# Interface mutations in a nanobody modelled against a Rap1a domain protein

A helical phenylalanine, with aliphatic side chains and charged residues nearby, marked the site examined on a Rap1a immunity protein domain-containing protein from Halieaceae.

Target sequence (possibly a single domain): MNRLIIAAAWLFASISTQAALTVDGYRDMQAKHGEDNEVLEIQVGMYVDGLLDGLFMISRDLPEEKRGWCIPDDEEITLDLALELFKEELSVRNAEYTEFSELGIQVPFSLVMVDALQRHYPCKS

Starting nanobody (VHH): QVQLQESGGGLVQAGGSLRLSCAASERDDSILFMGWFRQAPGREREFLAQIELYTSTTYYAESVKDRTTISRDNAKNTVYLEMNNLNADDTGIYFCAALKITRGRYRELVLYWGQGTQVTVSS

Here is the predicted structure of the unmutated complex.
Amino acid sequence: MNRLIIAAAWLFASISTQAALTVDGYRDMQAKHGEDNEVLEIQVGMYVDGLLDGLFMISRDLPEEKRGWCIPDDEEITLDLALELFKEELSVRNAEYTEFSELGIQVPFSLVMVDALQRHYPCKS
Amino acid sequence: QVQLQESGGGLVQAGGSLRLSCAASERDDSILFMGWFRQAPGREREFLAQIELYTSTTYYAESVKDRTTISRDNAKNTVYLEMNNLNADDTGIYFCAALKITRGRYRELVLYWGQGTQVTVSS
């Protein structure tokens, strides 16, 4: 009369689309933790390293007109350099990003990084 | 110039749902995002939802994320907003918006607005 009902846990792997890091998300992290915070540096650094890896891996096989940047063979894009270029791009378009933030529009970190690379490393054509 | 045409507004009963459509006048690969805002009388425009047209990544305002869905139909160049469990505070003019990158020496981000569609929630 006694039955052990082993409820098979339906593992719904809740594969939610995680929000990509945004400009607002980056600025919020800086405001909460400060620019010299070690945790912030690790979190942003891991994200940027992965982003650059993906961008450069895919762009290897793209013609110059489709990727829009041309990094000289003797240059290395370090994490610190990439972040410097990213911050410069935010500064150049500060008015636009302020307007978007006030409206609640979410701008991906990656969009700004691509723009920064294209501005700093234009292709000679 | 992008032209945006909203449709689907009107009178809705409380507890009901709305489904809005926004059609862009032309296919335009330079449109990065499309989104929805609303404006109640006497208040500022409120962001509701946004979708990246290239990746289909979605973003939602915290206040409505549990009852709102933004989606697109790539074949028709149309973006949809679905919102459930409506109440009187959802009454207002709903605006479609498109964020476009312009061509030129510098890439410029320009925001375009539709004319808006009225949604009225009645008890």

Structures and binding effects alike came from computer prediction, and none was measured. Numbering is sequential along each chain, with no antibody scheme, and residues belong to the nanobody unless marked as the target's.

Initially, CDR3 residues L99 and L109 covered target F100, while framework residues F37 and F47 lay against target L103, G104 and I105. Each mutant was compared with the template, the best design up to that point.

## 1. F33->N

F33 in CDR1 rested on target P108. Its replacement was predicted to be severely damaging. No reliable pose emerged, possibly because a small amide could not replace nonpolar contact with the target loop.

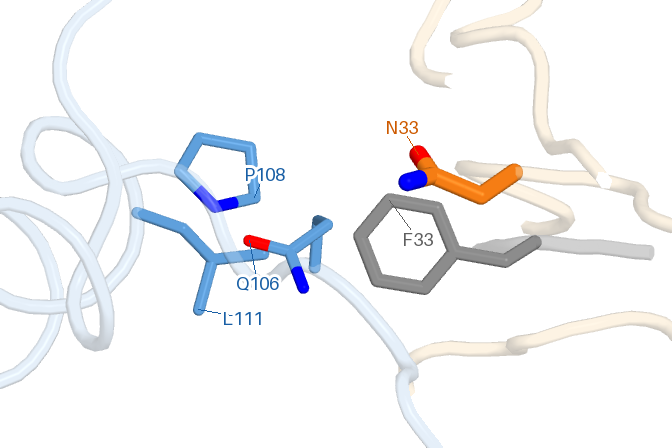
F33->N near target Q106, P108 and L111, with the old side chain gray, the new one orange and target residues blue. These views use one predicted model apiece and draw its polar contacts as dashes; the discussion ignores those that don't recur across predictions.

## 2. E52->H and R107->Y

E52 in CDR2 grazed target P108. R107 in CDR3 formed a salt bridge with target D115 and hydrogen bonds to target Q118 and, through its backbone, target R93. The pair was predicted to be tolerated but was not adopted. H52 made no stable contact, while Y107 kept the backbone bond and lay against target V114 and D115, perhaps offsetting the lost salt bridge.

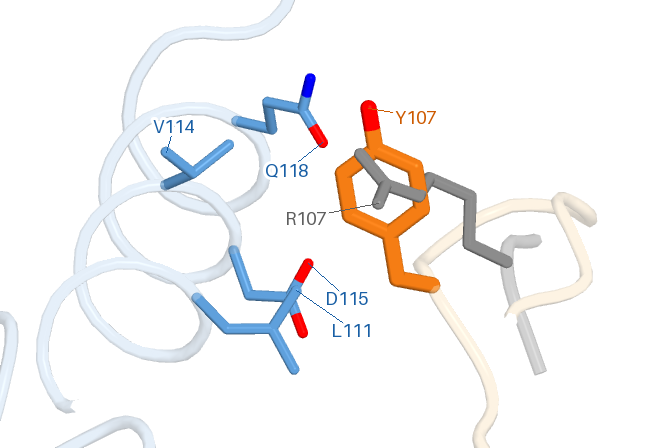
R107->Y near target V114, D115 and Q118, with the old binder superimposed on the new pose.

## 3. F33->Y and E108->T

F33 contacted target P108, and E108 in CDR3 brushed target R93 and E96. The mutant was a far poorer predicted binder and could not be placed reliably. An added hydroxyl may have suited position 33 badly, although T108 could also have contributed.

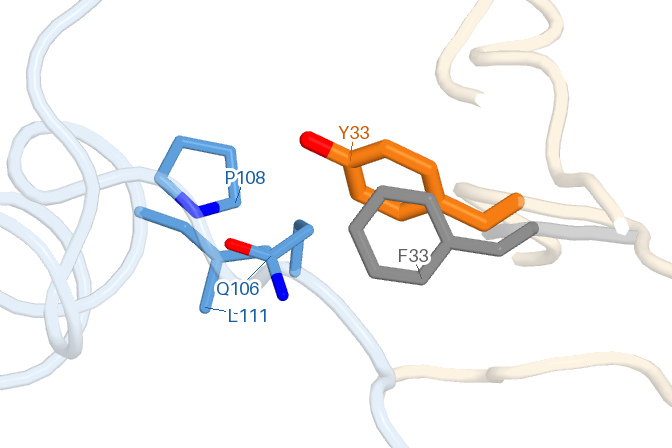
F33->Y near target Q106, P108 and L111.

## 4. L99->M and L109->V

Both leucines touched target F100, and the L109 backbone hydrogen-bonded to target E96. The mutant scored level with the template, which was retained. Both replacements still met target F100, and M99 also reached target I105, but the backbone bonds to target E96 and R93 disappeared. Preserving the hydrophobic cover apparently sufficed.

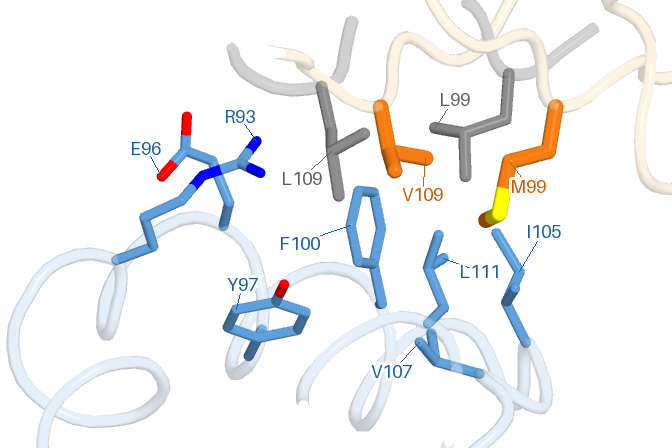
L99->M and L109->V near target E96, F100 and I105.

## 5. L32->I and Y106->P

L32 in CDR1 lay against target L111, while Y106 in CDR3 skimmed target R93 and R119. The pair was computed to be favorable and entered the template. I32 kept the same partner and P106 only grazed target R119, so the contacts did not explain the gain. Proline may have stiffened CDR3 in a useful shape.

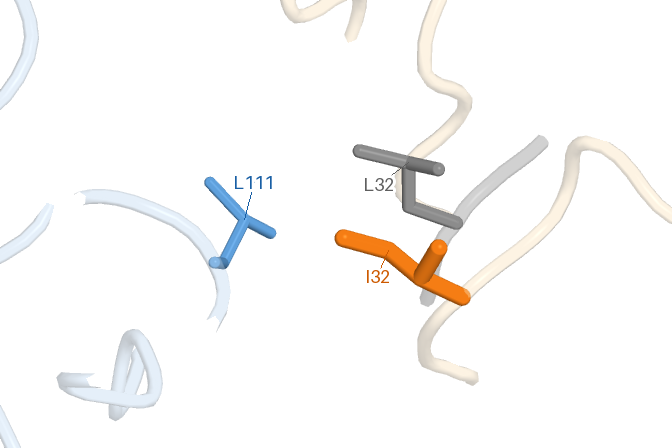
L32->I beside target L111.

## 6. Y59->K and R105->L

Y59 in CDR2 leaned on target T22 and Q106, whereas R105 in CDR3 scarcely reached target G68 and Q118. A large predicted loss followed, with no dependable pose. Removal of the well-packed tyrosine seemed the likelier cause, though the mutations were not separated.

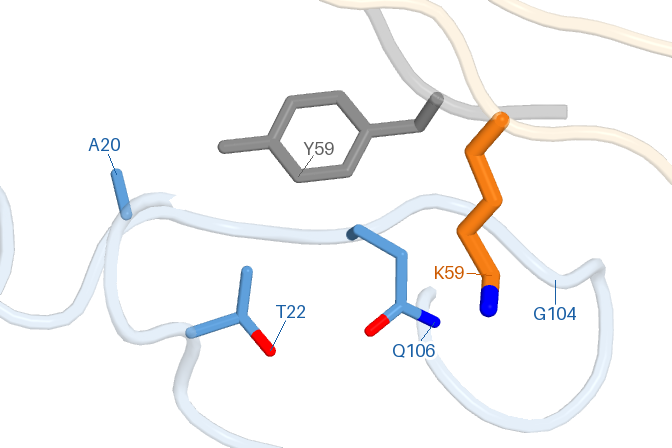
Y59->K near target A20, T22, G104 and Q106.

## 7. F33->L

In this template, F33 sat against target V107 and P108. Leucine was predicted to be advantageous and was carried forward. L33 contacted target I105, and nanobody W113 gained contact with target L103. A smaller side chain that remained nonpolar may have let the surrounding surfaces fit more closely.

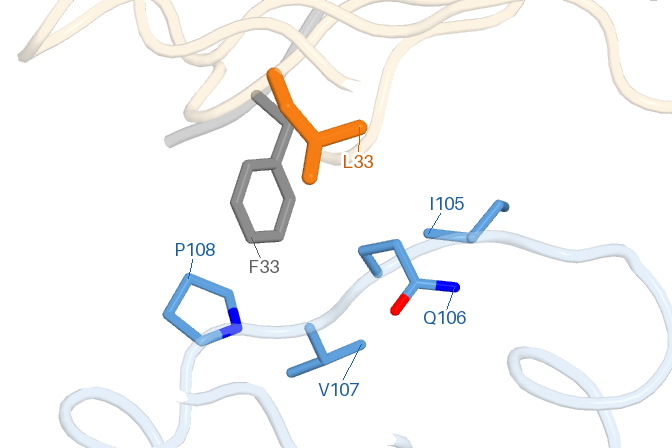
F33->L near target I105, Q106, V107 and P108.

## 8. R107->A and L111->D

R107 paired with target D115, touched target V114 and hydrogen-bonded to target R93 and the backbone of target L111. The nanobody's own L111, in CDR3, met target I105. The mutant scored far below the template. The pose shifted, leaving A107 only brushing target E99 and D111 without a stable partner, while L33 and F37 lost contacts. Losing both a charged anchor and a hydrophobic contact probably unsettled the interface.

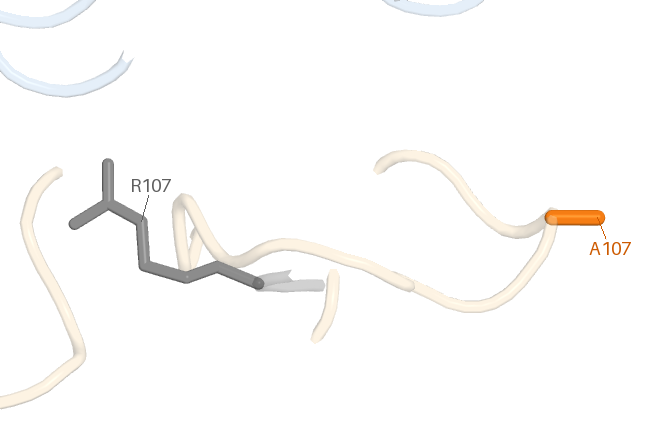
R107->A, with the old binder superimposed on the new pose and no target residue close enough to draw.

## 9. R105->P

R105 made only marginal contact with target E65 and G68. Proline was computed to be neutral, and the template stood. P105 had no consistent partner, suggesting that arginine had contributed little here.

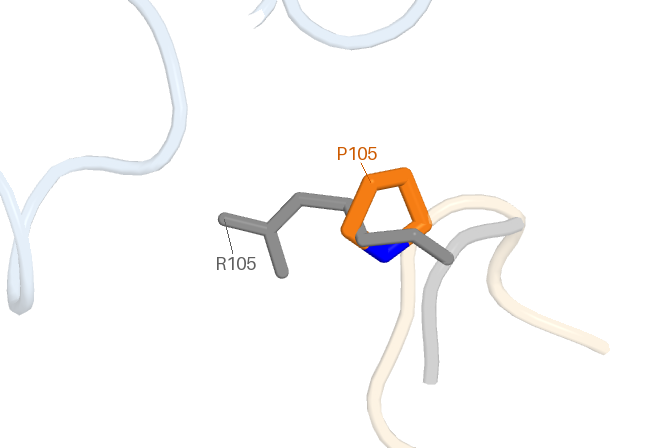
R105->P, with the old binder overlaid on the new pose and no target residue near enough to show.

## 10. E52->L and R105->Y

E52 lay at the edge of target P108, and R105 at the edge of target E65 and G68. The mutant was a better predicted binder and became the template. L52 settled against target P108, while Y105 contacted target Q118 and R119 and hydrogen-bonded to the latter. I101 lost contact with target L111. Either mutation could have helped, since leucine suits a nonpolar proline ring and tyrosine offers a polar helix both a broad face and a hydroxyl.

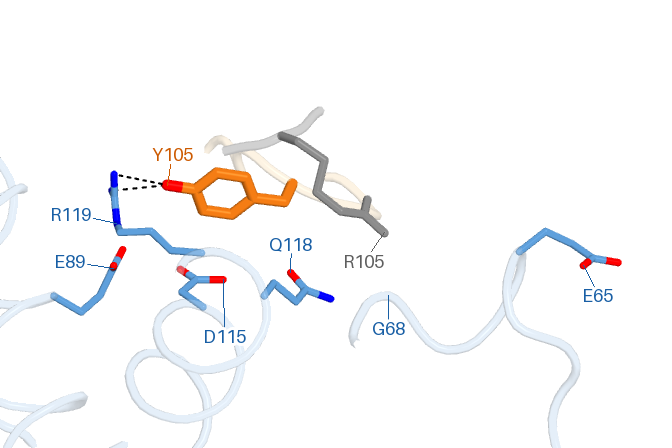
R105->Y near target E89, D115, Q118 and R119.

## 11. T57->S and L109->P

T57 in CDR2 had no stable contact, while L109 spanned target F100 and L111. The pair was computed to be unfavorable. S57 remained unengaged, and P109 touched target E96 and F100. Y59 gained contacts with target A19 and A20, as did I101 with target L111. Proline's shorter reach or constrained backbone may have outweighed these additions.

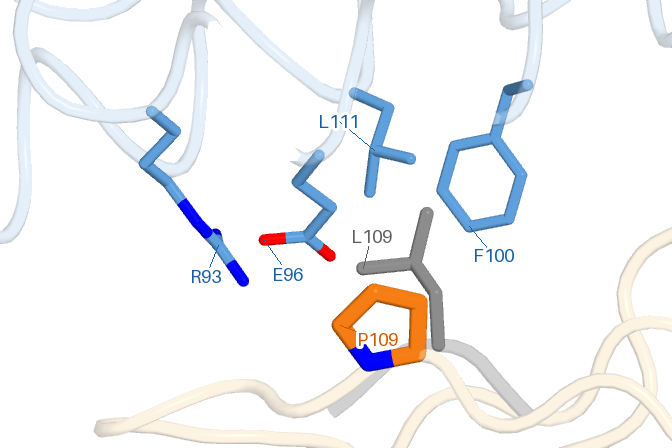
L109->P near target R93, E96, F100 and L111.

## 12. S30->N and T57->S

Neither S30 in CDR1 nor T57 consistently touched the target. The mutant gave a predicted gain, and both mutations were kept. N30 remained unengaged and S57 grazed target A19 and A20. Nearby Y59 met target A19 and hydrogen-bonded to the target A20 backbone, while Y105 bonded to target E89. The same Y59 contacts had appeared in mutant 11, suggesting that the smaller serine made room for them, although a contribution from N30 could not be excluded.

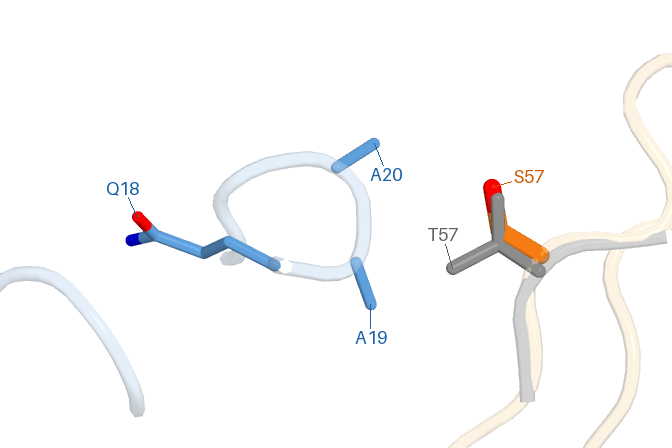
T57->S near target Q18, A19 and A20.

## 13. L33->I and L111->D

L33 now only skimmed target Q106, and nanobody L111 still rested on target I105. The pair was predicted to be strongly damaging. I33 met target P108, D111 lay against target F100 and I105, and Y105 and R107 each lost a helix contact. A carboxylate against nonpolar residues was probably costly, consistent with mutant 8, but D111 was never tested alone.

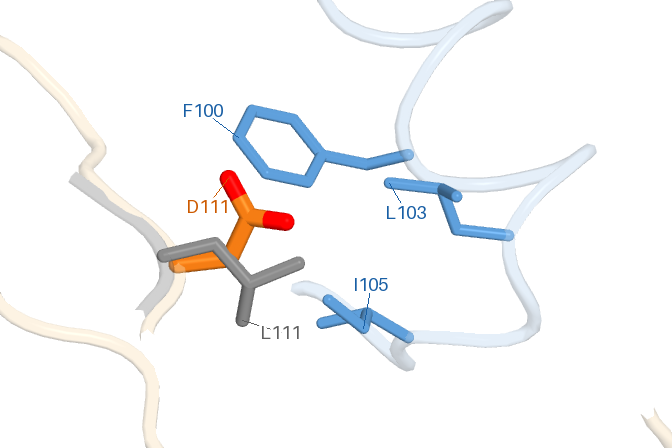
Nanobody L111->D near target F100, L103 and I105.

## 14. L109->N

L109 bridged target F100 and L111. The asparagine mutant scored below the template. N109 still touched target F100 and hydrogen-bonded to target E96, but no longer reached target L111, and Y105 lost contacts with target E89 and D115. The new hydrogen bond apparently did not repay the loss of nonpolar surface.

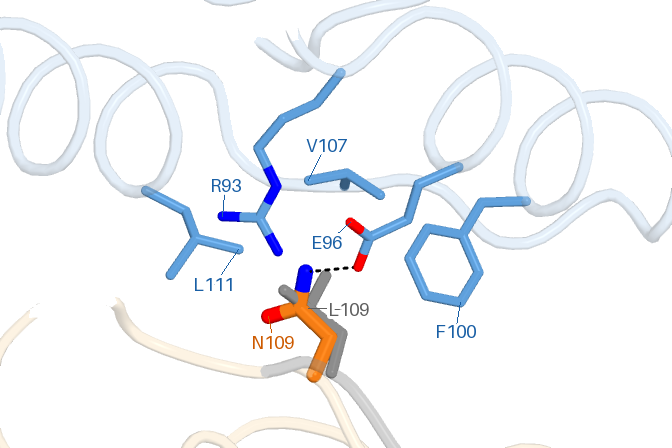
L109->N near target E96, F100 and L111.

## 15. L33->E and G104->T

L33 lightly touched target Q106, and G104 in CDR3 just reached target Q118. The result was a large predicted loss. E33 grazed target I105, Q106 and P108, and T104 grazed target D115 and Q118. These faint contacts explained little, though charge beside a largely nonpolar loop or lost glycine flexibility could have been responsible.

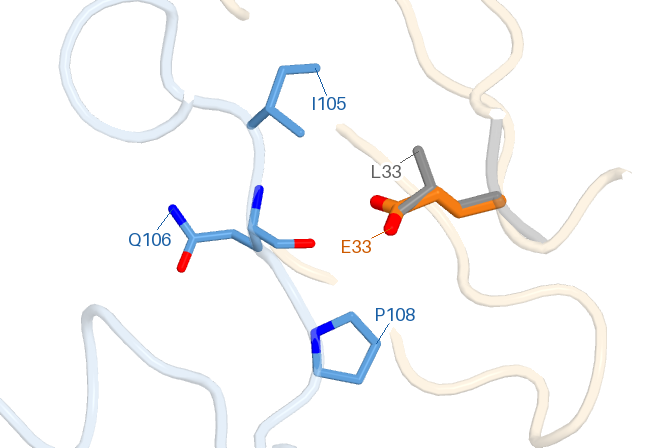
L33->E near target I105, Q106 and P108.

## 16. L33->F and R107->E

L33 brushed target Q106, while R107 held its salt bridge to target D115 and contacted target R93, L111 and Q118. The pair was computed to be highly unfavorable. F33 met target I105. E107 kept the backbone bond to target R93 but placed negative charge beside target D115, and Y105 lost contacts with target E89 and D115. Repulsion was the likely main cause, although reversing the favorable F33->L mutation probably added to it.

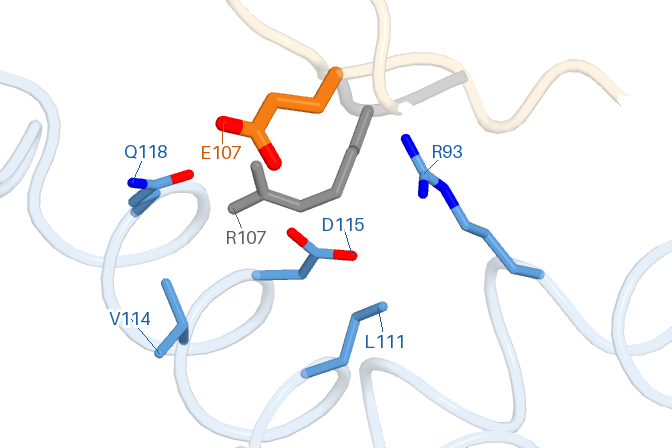
R107->E near target R93, L111, D115 and Q118.

## Final design and target preferences

Mutant 12 was the best overall and a far better predicted binder than the starting nanobody, with a confidently modelled interface. It carried S30->N, L32->I, F33->L, E52->L, T57->S, R105->Y and Y106->P.

Final sequence: QVQLQESGGGLVQAGGSLRLSCAASERDDNIILMGWFRQAPGREREFLAQILLYTSSTYYAESVKDRTTISRDNAKNTVYLEMNNLNADDTGIYFCAALKITRGYPRELVLYWGQGTQVTVSS

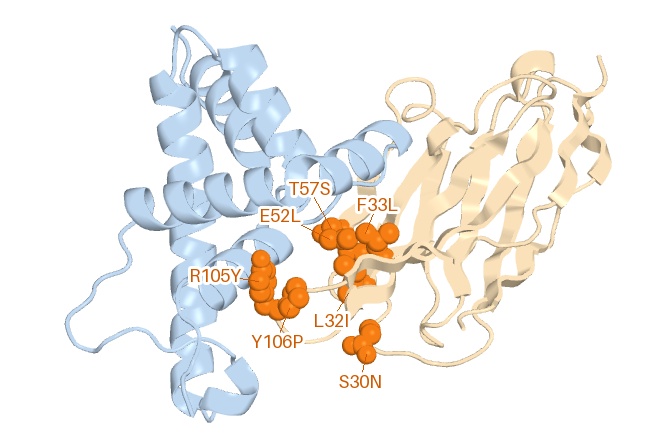
The final complex, with the target pale blue, the nanobody pale orange and side chains differing from the start as orange spheres.

The predictions favored a hydrophobic center, with L99 and L109 on target F100, F37 and nanobody L111 on target I105, and I101 on target L111. Along the target loops, F47 met target G104, Q50 hydrogen-bonded to the target Q106 backbone, and Y59 spread across target A19, T22 and Q106, apparently helped by a small residue at 57. On the polar helical surface, the favored design paired R107 with target D115 and laid Y105 across target E89, Q118 and R119. Leucine was the preferred residue at 33, and the only predicted gain traced to a single mutation.

Methionine at 99, valine at 109 and tyrosine at 107 were tolerated in double mutants. The predictions argued against polar residues at 33 or 109 and, on evidence from paired mutations only, against proline at 109, aspartate at 111, lysine at 59, and alanine or glutamate at 107.